Biochemist: What surface does this nanobody cover on its target, a TipAS antibiotic-recognition domain-containing protein from Rhodospirillales?

The target is MSRPDDLSAGGRGGLNRPARDTGRHRVRCGDFADEGDPEEEWQVEGFASAEAAQEYARRFVRAQVEDLRREAASPAELAEMYDRWGEYAETPGFDLAAWVTHCIANPAARKQDTDYAALEP

The starting nanobody is QLQLVESGGGLVQAGGSMRLSCAASGSIGYRLTGWHRQAPGKQRELVAAIIFELPYYDDSVKGRFTISRDNTKNTVYLQMNSLKVEDTAVYYCARRPGRGSGGYDYWGQGTQVTVSS

In silico complex, binder last:
């Protein structure tokens, strides 16, 4: 049995309407330099699952850390630079503090680790 | 407005232990949070700080003090072991929630730690 679905091509109503995952999950992004200003935040929407949104957030943040690493003299300076000028991502189930700490200690090894654009819905 | 409340201070004998708490009314527990102290007649000095999950300690307390964070309680702790008389001071927590060139924008009221010989 196809889950509910297949009306996804759009255009027709009045049927067994399956639960839709499209657009339910999102990632809120912003910049620590402008934190607290809703006009400077943006959202990426349309993720089919919480895990998809979380993976986007992981790559988004990792890309930020790797960009700043080029100019950081130490892990401590990298943490300070990210706290001061980094772009953050928030979505339910994503622990930013733990992930940033991990990224600082473990430089990205694969191109896909920072390729959040490939995951945009 | 973000409010920080220190607690846990008091009188303790040299060699003893004490844990300070810094509870915050706002969110974003992963930002820079630091413990500072000011002894009578001295300048306020940074003792320990934490950014995300990375701690920093002043050399005078390294190995004796431990900073930690519990994001479920929006609280940062300073565990102080092997206390010395020279650790006597008012201890303040501070946090960076905003922009600018300075390190910290919000300060607690302070909690007195007195170490007797």
């Amino acid at each position: 049995m196809s889950r509910p679905d297949d009306l996804s091509a759009g255009g027709r109503g009045g049927l067994n309407r399956p639960a839709r995952d499209t657009g339910r999950h999102r990632v809120r992004c912003g910049d620590f330099a402008d934190e607290g200003d809703p006009e400077e935040e943006w959202q990426v929407e349309g993720f089919a699952s919480a895990e998809a949104a979380q993976e986007y957030a992981r790559r988004f943040v990792r890309a930020q850390v790797e960009d700043l690493r080029r100019e950081a003299a130490s892990p401590a300076e990298l943490a300070e630079m990210y706290d001061r000028w980094g772009e953050y991502a928030e979505t339910p189930g994503f622990d930013l503090a733990a992930w940033v700490t991990h990224c600082i200690a473990n430089p990205a090894a694969r191109k896909q680790d920072t390729d959040y654009a490939a995951l945009e819905p | 407005q973000l409010q920080l409340v220190e607690s846990g201070g008091g009188l303790v004998q040299a060699g003893g232990s004490m844990r300070l708490s810094c509870a915050a009314s706002g969110s974003i527990g992963y930002r820079l949070t630091g413990w500072h102290r000011q002894a009578p007649g001295k300048q306020r000095e940074l003792v320990a700080a934490i950014i995300f999950e990375l701690p920093y300690y002043d050399d005078s307390v390294k190995g004796r003090f431990t900073i930690s964070r519990d994001n479920t309680k929006n609280t940062v702790y300073l565990q102080m072991n092997s206390l010395k008389v020279e650790d006597t001071a008012v201890y303040y927590c501070a946090r960076r929630p905003g922009r600018g060139s300075g390190g910290y924008d919000y300060w607690g009221q302070g909690t007195q730690v007195t170490v007797s010989s």

Structural biologist: A largely helical patch with adjoining loops, mixing acidic Glu35, Glu80 and Asp83 with nonpolar Phe32, Ala97 and Val100. Numbering runs sequentially along each chain, not by an antibody scheme. All structures and binding effects here come from computation rather than experiment.

Biochemist: Call the best design so far the reference, and build each mutant on it. What does R99N do?

Structural biologist: It scores above the start and becomes the reference. In CDR3, Arg99 has no stable partner, whereas Asn99 grazes target Phe32 and Ala33. Binder Arg96 and Gly98 gain contacts too, so the shorter side chain may help the loop settle.

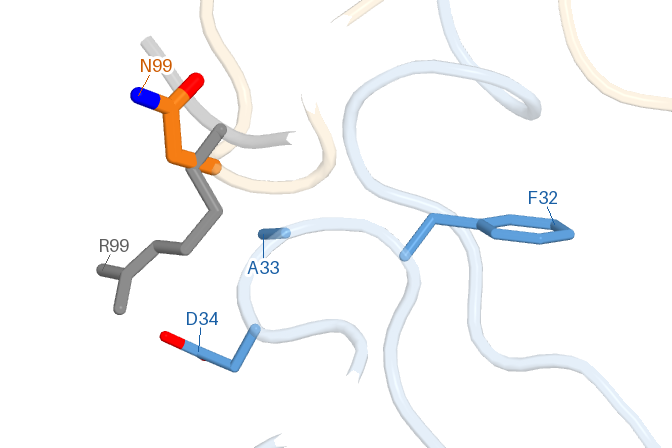
R99N near target Phe32 and Ala33, with the old side chain gray, the new orange and the target blue. These views use one predicted model apiece and draw its polar contacts as dashes; the discussion ignores those that don't recur across predictions.

Biochemist: And F52T+G100D?

Structural biologist: It scores far below the reference, with no reliable placement. Threonine probably cannot fill the space CDR2's Phe52 occupies among target Phe32, Tyr82 and Val100. Replacing Gly100 may also disturb its backbone hydrogen bonds to target Arg84 and Trp85.

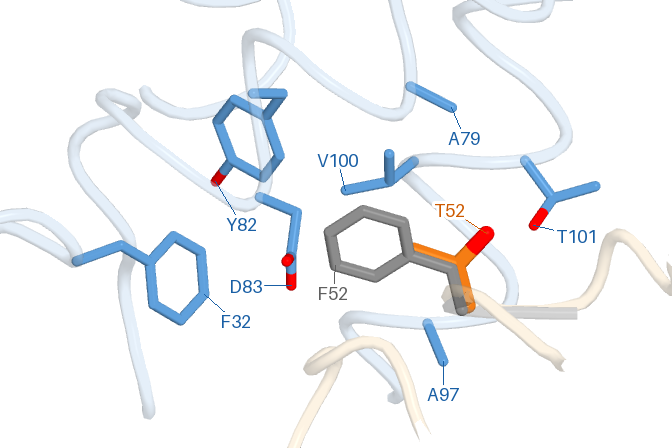
F52T overlaid on the earlier pose, near target Phe32, Tyr82 and Val100.

Biochemist: What about F52Y+G98H?

Structural biologist: This is predicted to be very damaging, and no dependable complex emerges. Tyrosine brings a hydroxyl into largely nonpolar surroundings, while histidine might strain the backbone bond between Gly98 and target Glu35. Either could be responsible.

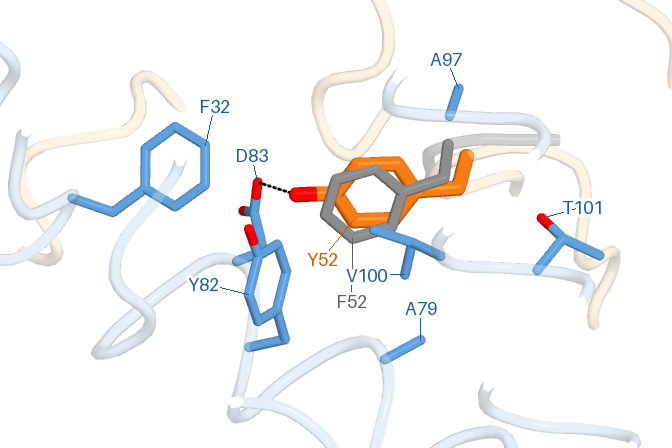
F52Y among target Phe32, Tyr82 and Val100.

Biochemist: How does P97D+G100N fare?

Structural biologist: It is expected to enhance affinity, and both mutations are kept. Their own contacts don't explain why: Asp97 replaces an unengaged proline but sits near negative target Glu35, and Asn100 trades glycine's hydrogen bonds for a brush with target Arg84. Elsewhere, binder Ile28 and Arg31 gain contacts.

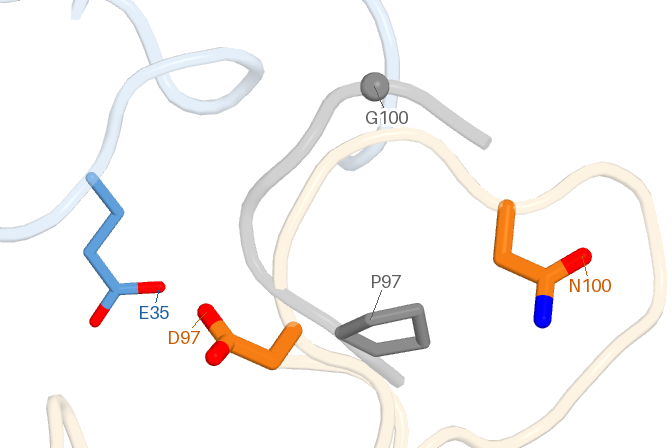
P97D+G100N near target Glu35, with the old binder overlaid on the new pose.

Biochemist: And I51F+N99G?

Structural biologist: It scores far below the reference, and its placement is uncertain. Phenylalanine may crowd the spot where CDR2's Ile51 meets target Ala79 and Asp83, while glycine removes the side chain lying against target Ala33, Arg84 and Trp85.

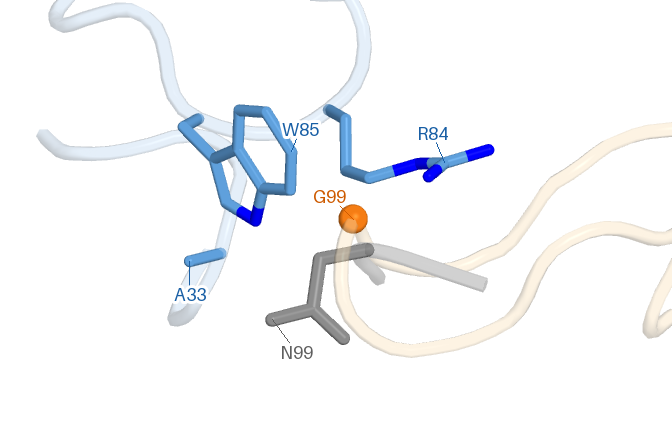
N99G beside target Ala33, Arg84 and Trp85.

Biochemist: What happens with S27E+Y30H, in CDR1?

Structural biologist: It is predicted to impair binding severely. His30 keeps target Phe32 and bonds to Asp83, but gives up tyrosine's contacts with target Leu96, Ala97 and Glu90. Glu27 loses serine's faint contact with target Glu35, perhaps through repulsion.

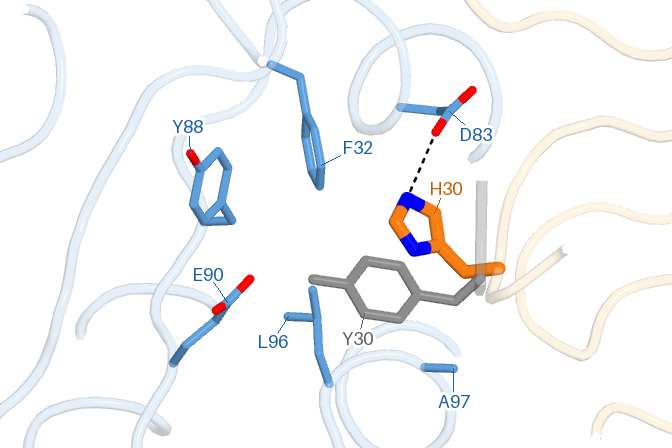
Y30H near target Phe32, Asp83 and Glu90.

Biochemist: And Y30H+R31Y?

Structural biologist: That is expected to reduce affinity sharply, with no trustworthy pose. Besides changing Tyr30, it removes the charge behind Arg31's salt bridges to target Glu35 and Asp83, a plausible cost on this acidic surface.

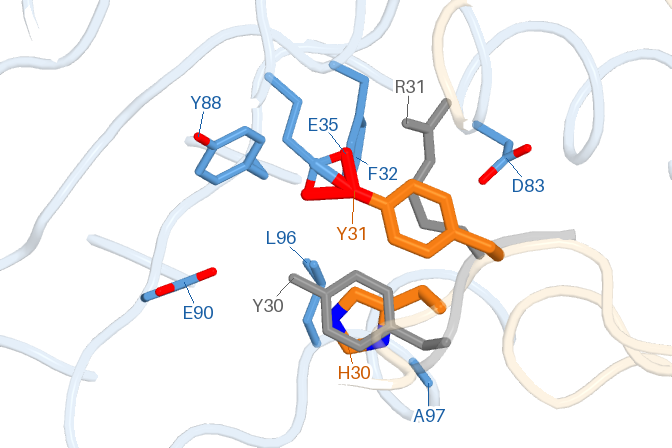
Y30H+R31Y near target Phe32, Glu35 and Asp83.

Biochemist: What does the charge reversal R96E do?

Structural biologist: It is predicted to be very harmful. Glu96 pairs with target Arg84, but Arg96's salt bridges to target Glu80 and Asp83 disappear. Matching those acids apparently matters more than relieving repulsion between the arginines.

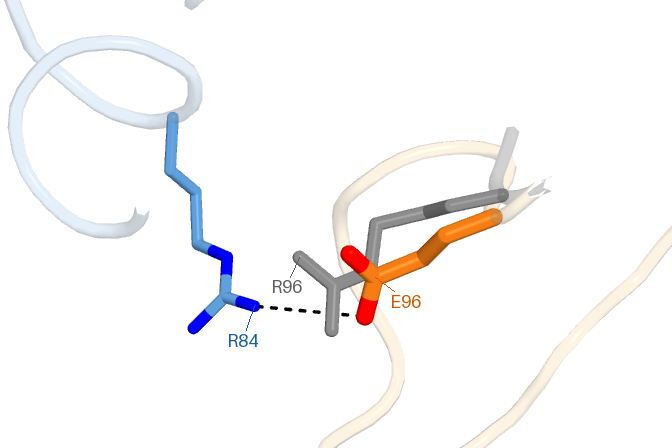
R96E beside target Arg84, with the old binder overlaid on the new pose.

Biochemist: How about N99W?

Structural biologist: It scores far below the reference. Asn99 nestles against target Ala33, Arg84 and Trp85, with a backbone hydrogen bond to Arg84. Tryptophan lies against target Glu35 instead, suggesting it cannot fit that niche.

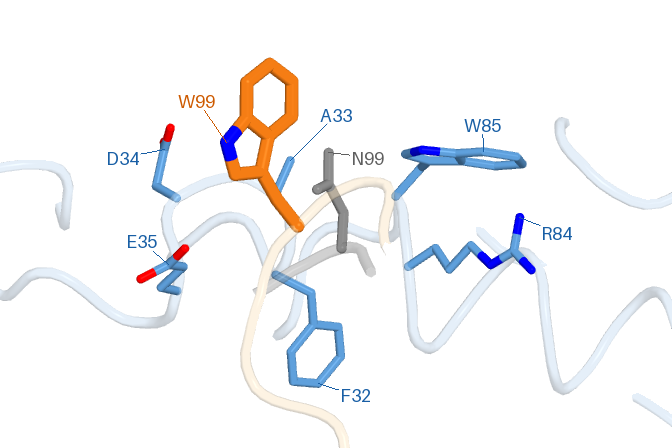
N99W near target Ala33, Glu35 and Arg84.

Biochemist: And G98S?

Structural biologist: It is predicted to impair binding. Serine hydrogen-bonds to target Glu35 where glycine only skims the surface, but binder Arg31 loses its bond to target Phe32, and Asn99 its packing against target Arg84. Those losses may outweigh the gain.

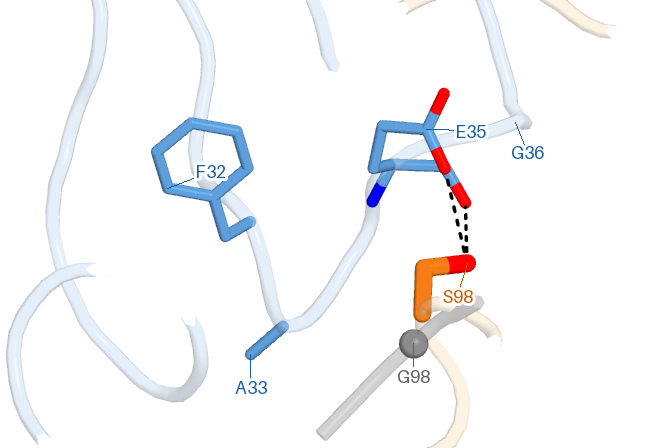
G98S near target Phe32, Ala33 and Glu35.

Biochemist: What of Y30R+L32Y?

Structural biologist: The pair is predicted to be highly damaging. Arg30 forms a salt bridge with target Asp95 but abandons Phe32, Leu96 and Glu90. Binder Tyr32 lacks Leu32's backbone bond to target Asp83, and the nanobody shifts.

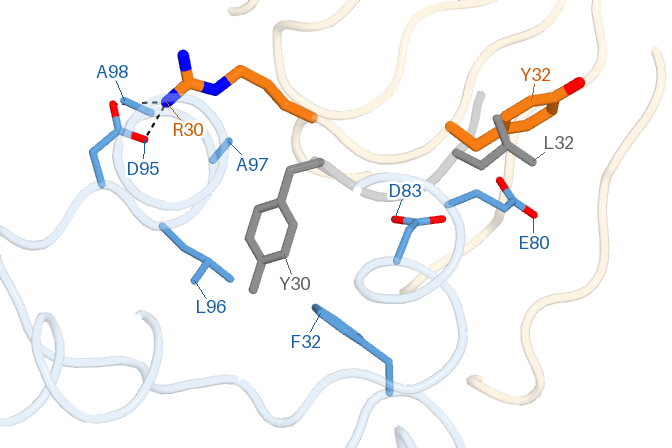
Y30R+L32Y near target Phe32, Asp83 and Asp95.

Biochemist: And I28H+Y30G?

Structural biologist: This mutant is predicted to improve binding and becomes the reference. His28 keeps isoleucine's contacts with target Glu35, adding packing and hydrogen bonds with target Tyr88 and Glu90. Gly30 surrenders most of tyrosine's contacts, possibly making room for histidine, though their contributions cannot be separated.

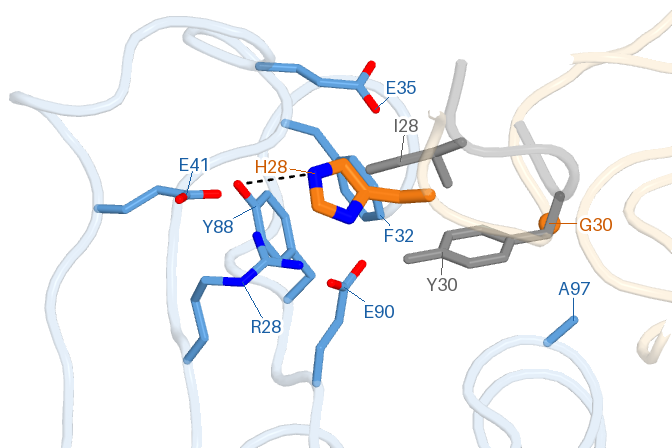
I28H+Y30G near target Glu35, Tyr88 and Glu90.

Biochemist: How does H28E+I51W compare?

Structural biologist: It scores far below the reference. Glu28 loses all of histidine's contacts, plausibly repelled by the target's acids. The nanobody sits differently, with Trp51 reaching target Tyr82, Ala97 and Val100, which Phe52 covers in the reference.

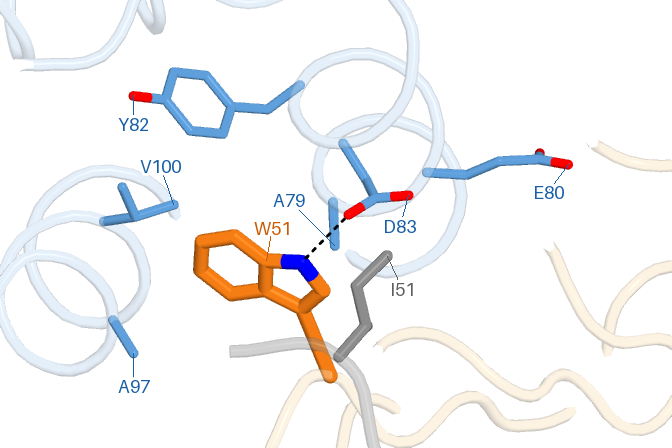
I51W near target Tyr82, Asp83 and Val100.

Biochemist: And R31K+N99F?

Structural biologist: It is expected to reduce affinity greatly. Lys31 keeps the salt bridge to target Asp83 but not Glu35, suggesting arginine's broader charged group spans them better. Phe99 leaves target Ala33 and Arg84 for Glu35 and Gly36, which could also contribute.

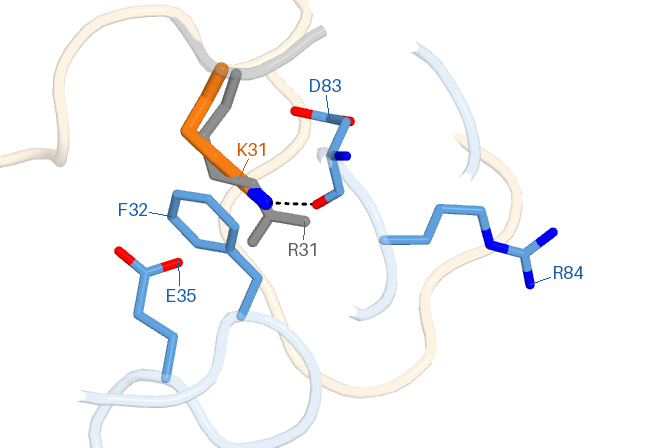
R31K near target Phe32, Glu35 and Asp83.

Biochemist: What about R96H?

Structural biologist: It is predicted to be harmful. Histidine makes no lasting contact, forfeiting the bridges to target Glu80 and Asp83. As with glutamate, the loss of a long, positive side chain seems to be the problem.

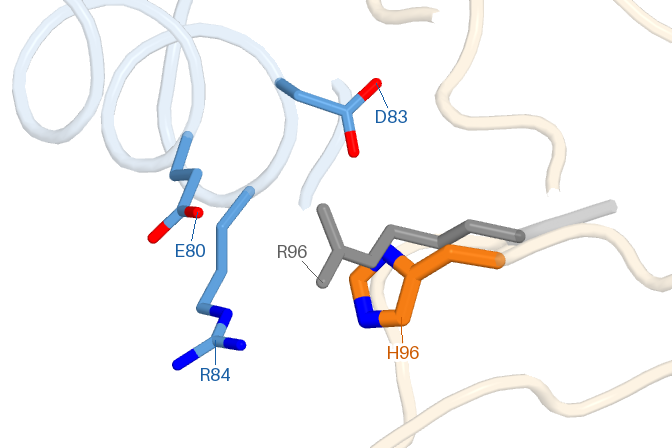
R96H near target Glu80, Asp83 and Arg84.

Biochemist: And R31Y+N99L?

Structural biologist: It scores far below the reference. Tyr31 finds nonpolar contacts with target Leu96 and Ala97 but cannot replace arginine's salt bridges. Leu99 retains target Ala33 while losing Arg84, and binder His28 loses hydrogen bonds too.

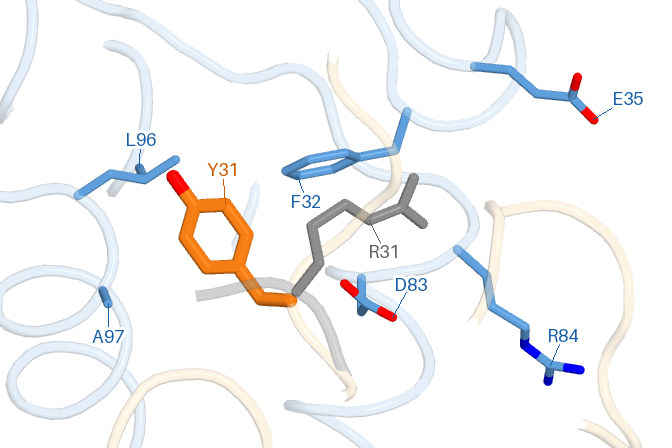
R31Y near target Glu35, Asp83, Leu96 and Ala97.

Biochemist: What does H28I+I51R do?

Structural biologist: It is predicted to impair binding greatly, leaving no credible pose to inspect. Isoleucine cannot make histidine's side-chain hydrogen bonds, and arginine may fit poorly beside target Ala79 despite the nearby acids.

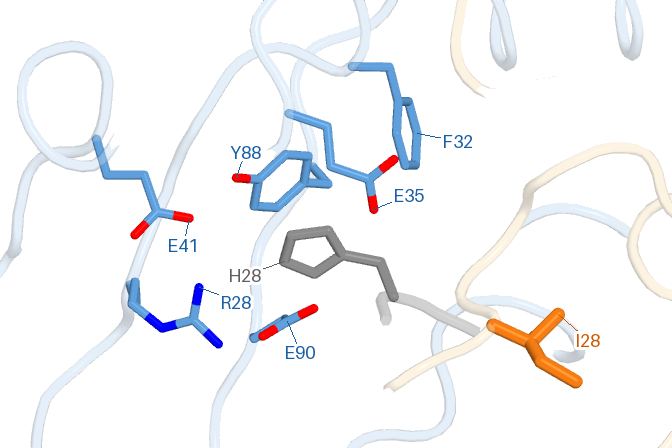
H28I overlaid on the earlier pose, near target Glu35, Tyr88 and Glu90.

Biochemist: How about F52Y+N99M?

Structural biologist: Together they are predicted to be very damaging. Tyr52 stays near target Tyr82 and Val100 but loses Phe32 and Ala79, perhaps because of its hydroxyl. Met99 keeps target Ala33 without engaging Arg84, so either mutation may matter.

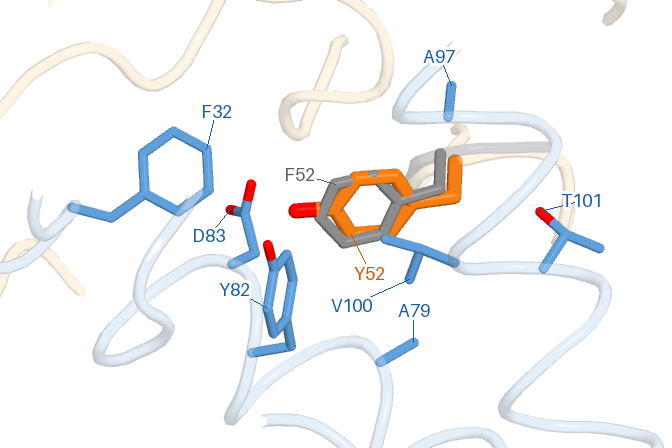
F52Y near target Phe32, Ala79 and Tyr82.

Biochemist: And D97P+N99G?

Structural biologist: It scores below the reference. Proline removes the like-charge pairing with target Glu35, and Gly99 still bonds to target Arg84 through its backbone. However, asparagine's packing is gone, and binder His28 and Arg31 lose contacts, which may outweigh that relief.

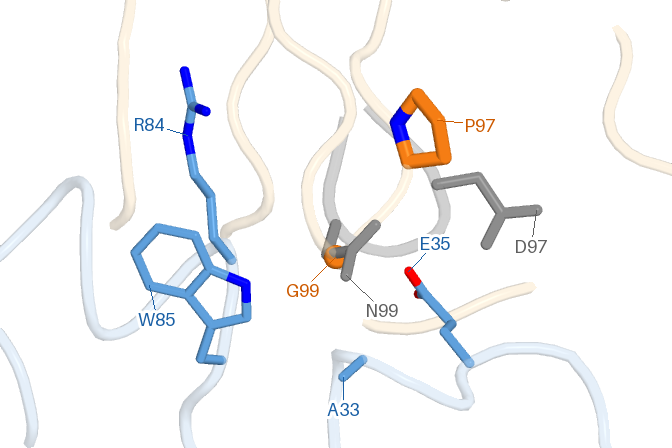
D97P+N99G near target Ala33, Glu35 and Arg84.

Biochemist: Which design comes out best overall?

Structural biologist: The one carrying I28H+Y30G+P97D+R99N+G100N, which scores far above the start and has a confidently predicted interface.

Its sequence is QLQLVESGGGLVQAGGSMRLSCAASGSHGGRLTGWHRQAPGKQRELVAAIIFELPYYDDSVKGRFTISRDNTKNTVYLQMNSLKVEDTAVYYCARRDGNNSGGYDYWGQGTQVTVSS

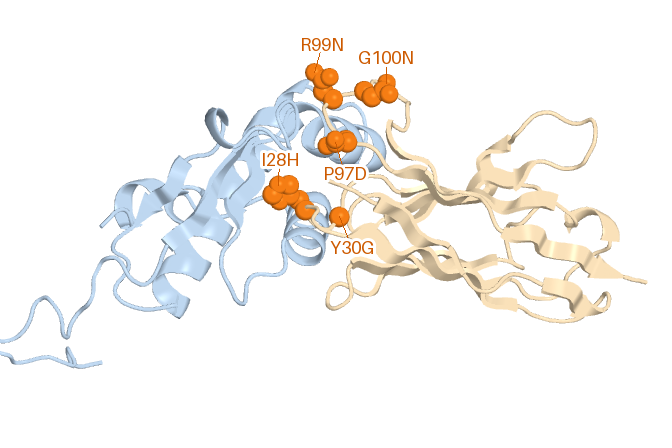
The final complex, with the target pale blue, the binder pale orange and side chains differing from the start as orange spheres.

Biochemist: So what does this target want from a binder?

Structural biologist: The predictions favor arginines at binder positions 31 and 96, both bridging to target Asp83 and reaching Glu35 and Glu80, respectively. Beside them, nonpolar Ile51 and Phe52 cover the helical face, although their replacements all come paired with other mutations. At the edges, compact polar residues are favored: His28, accompanied by Gly30, against target Tyr88 and Glu90, and Asn99 against target Ala33 and Arg84.

They argue against removing those arginines, putting bulky hydrophobic residues at binder position 99, or swapping Gly98 for serine. A new hydrogen bond or salt bridge is not expected to help by default, so judge it alongside what the neighboring residues lose.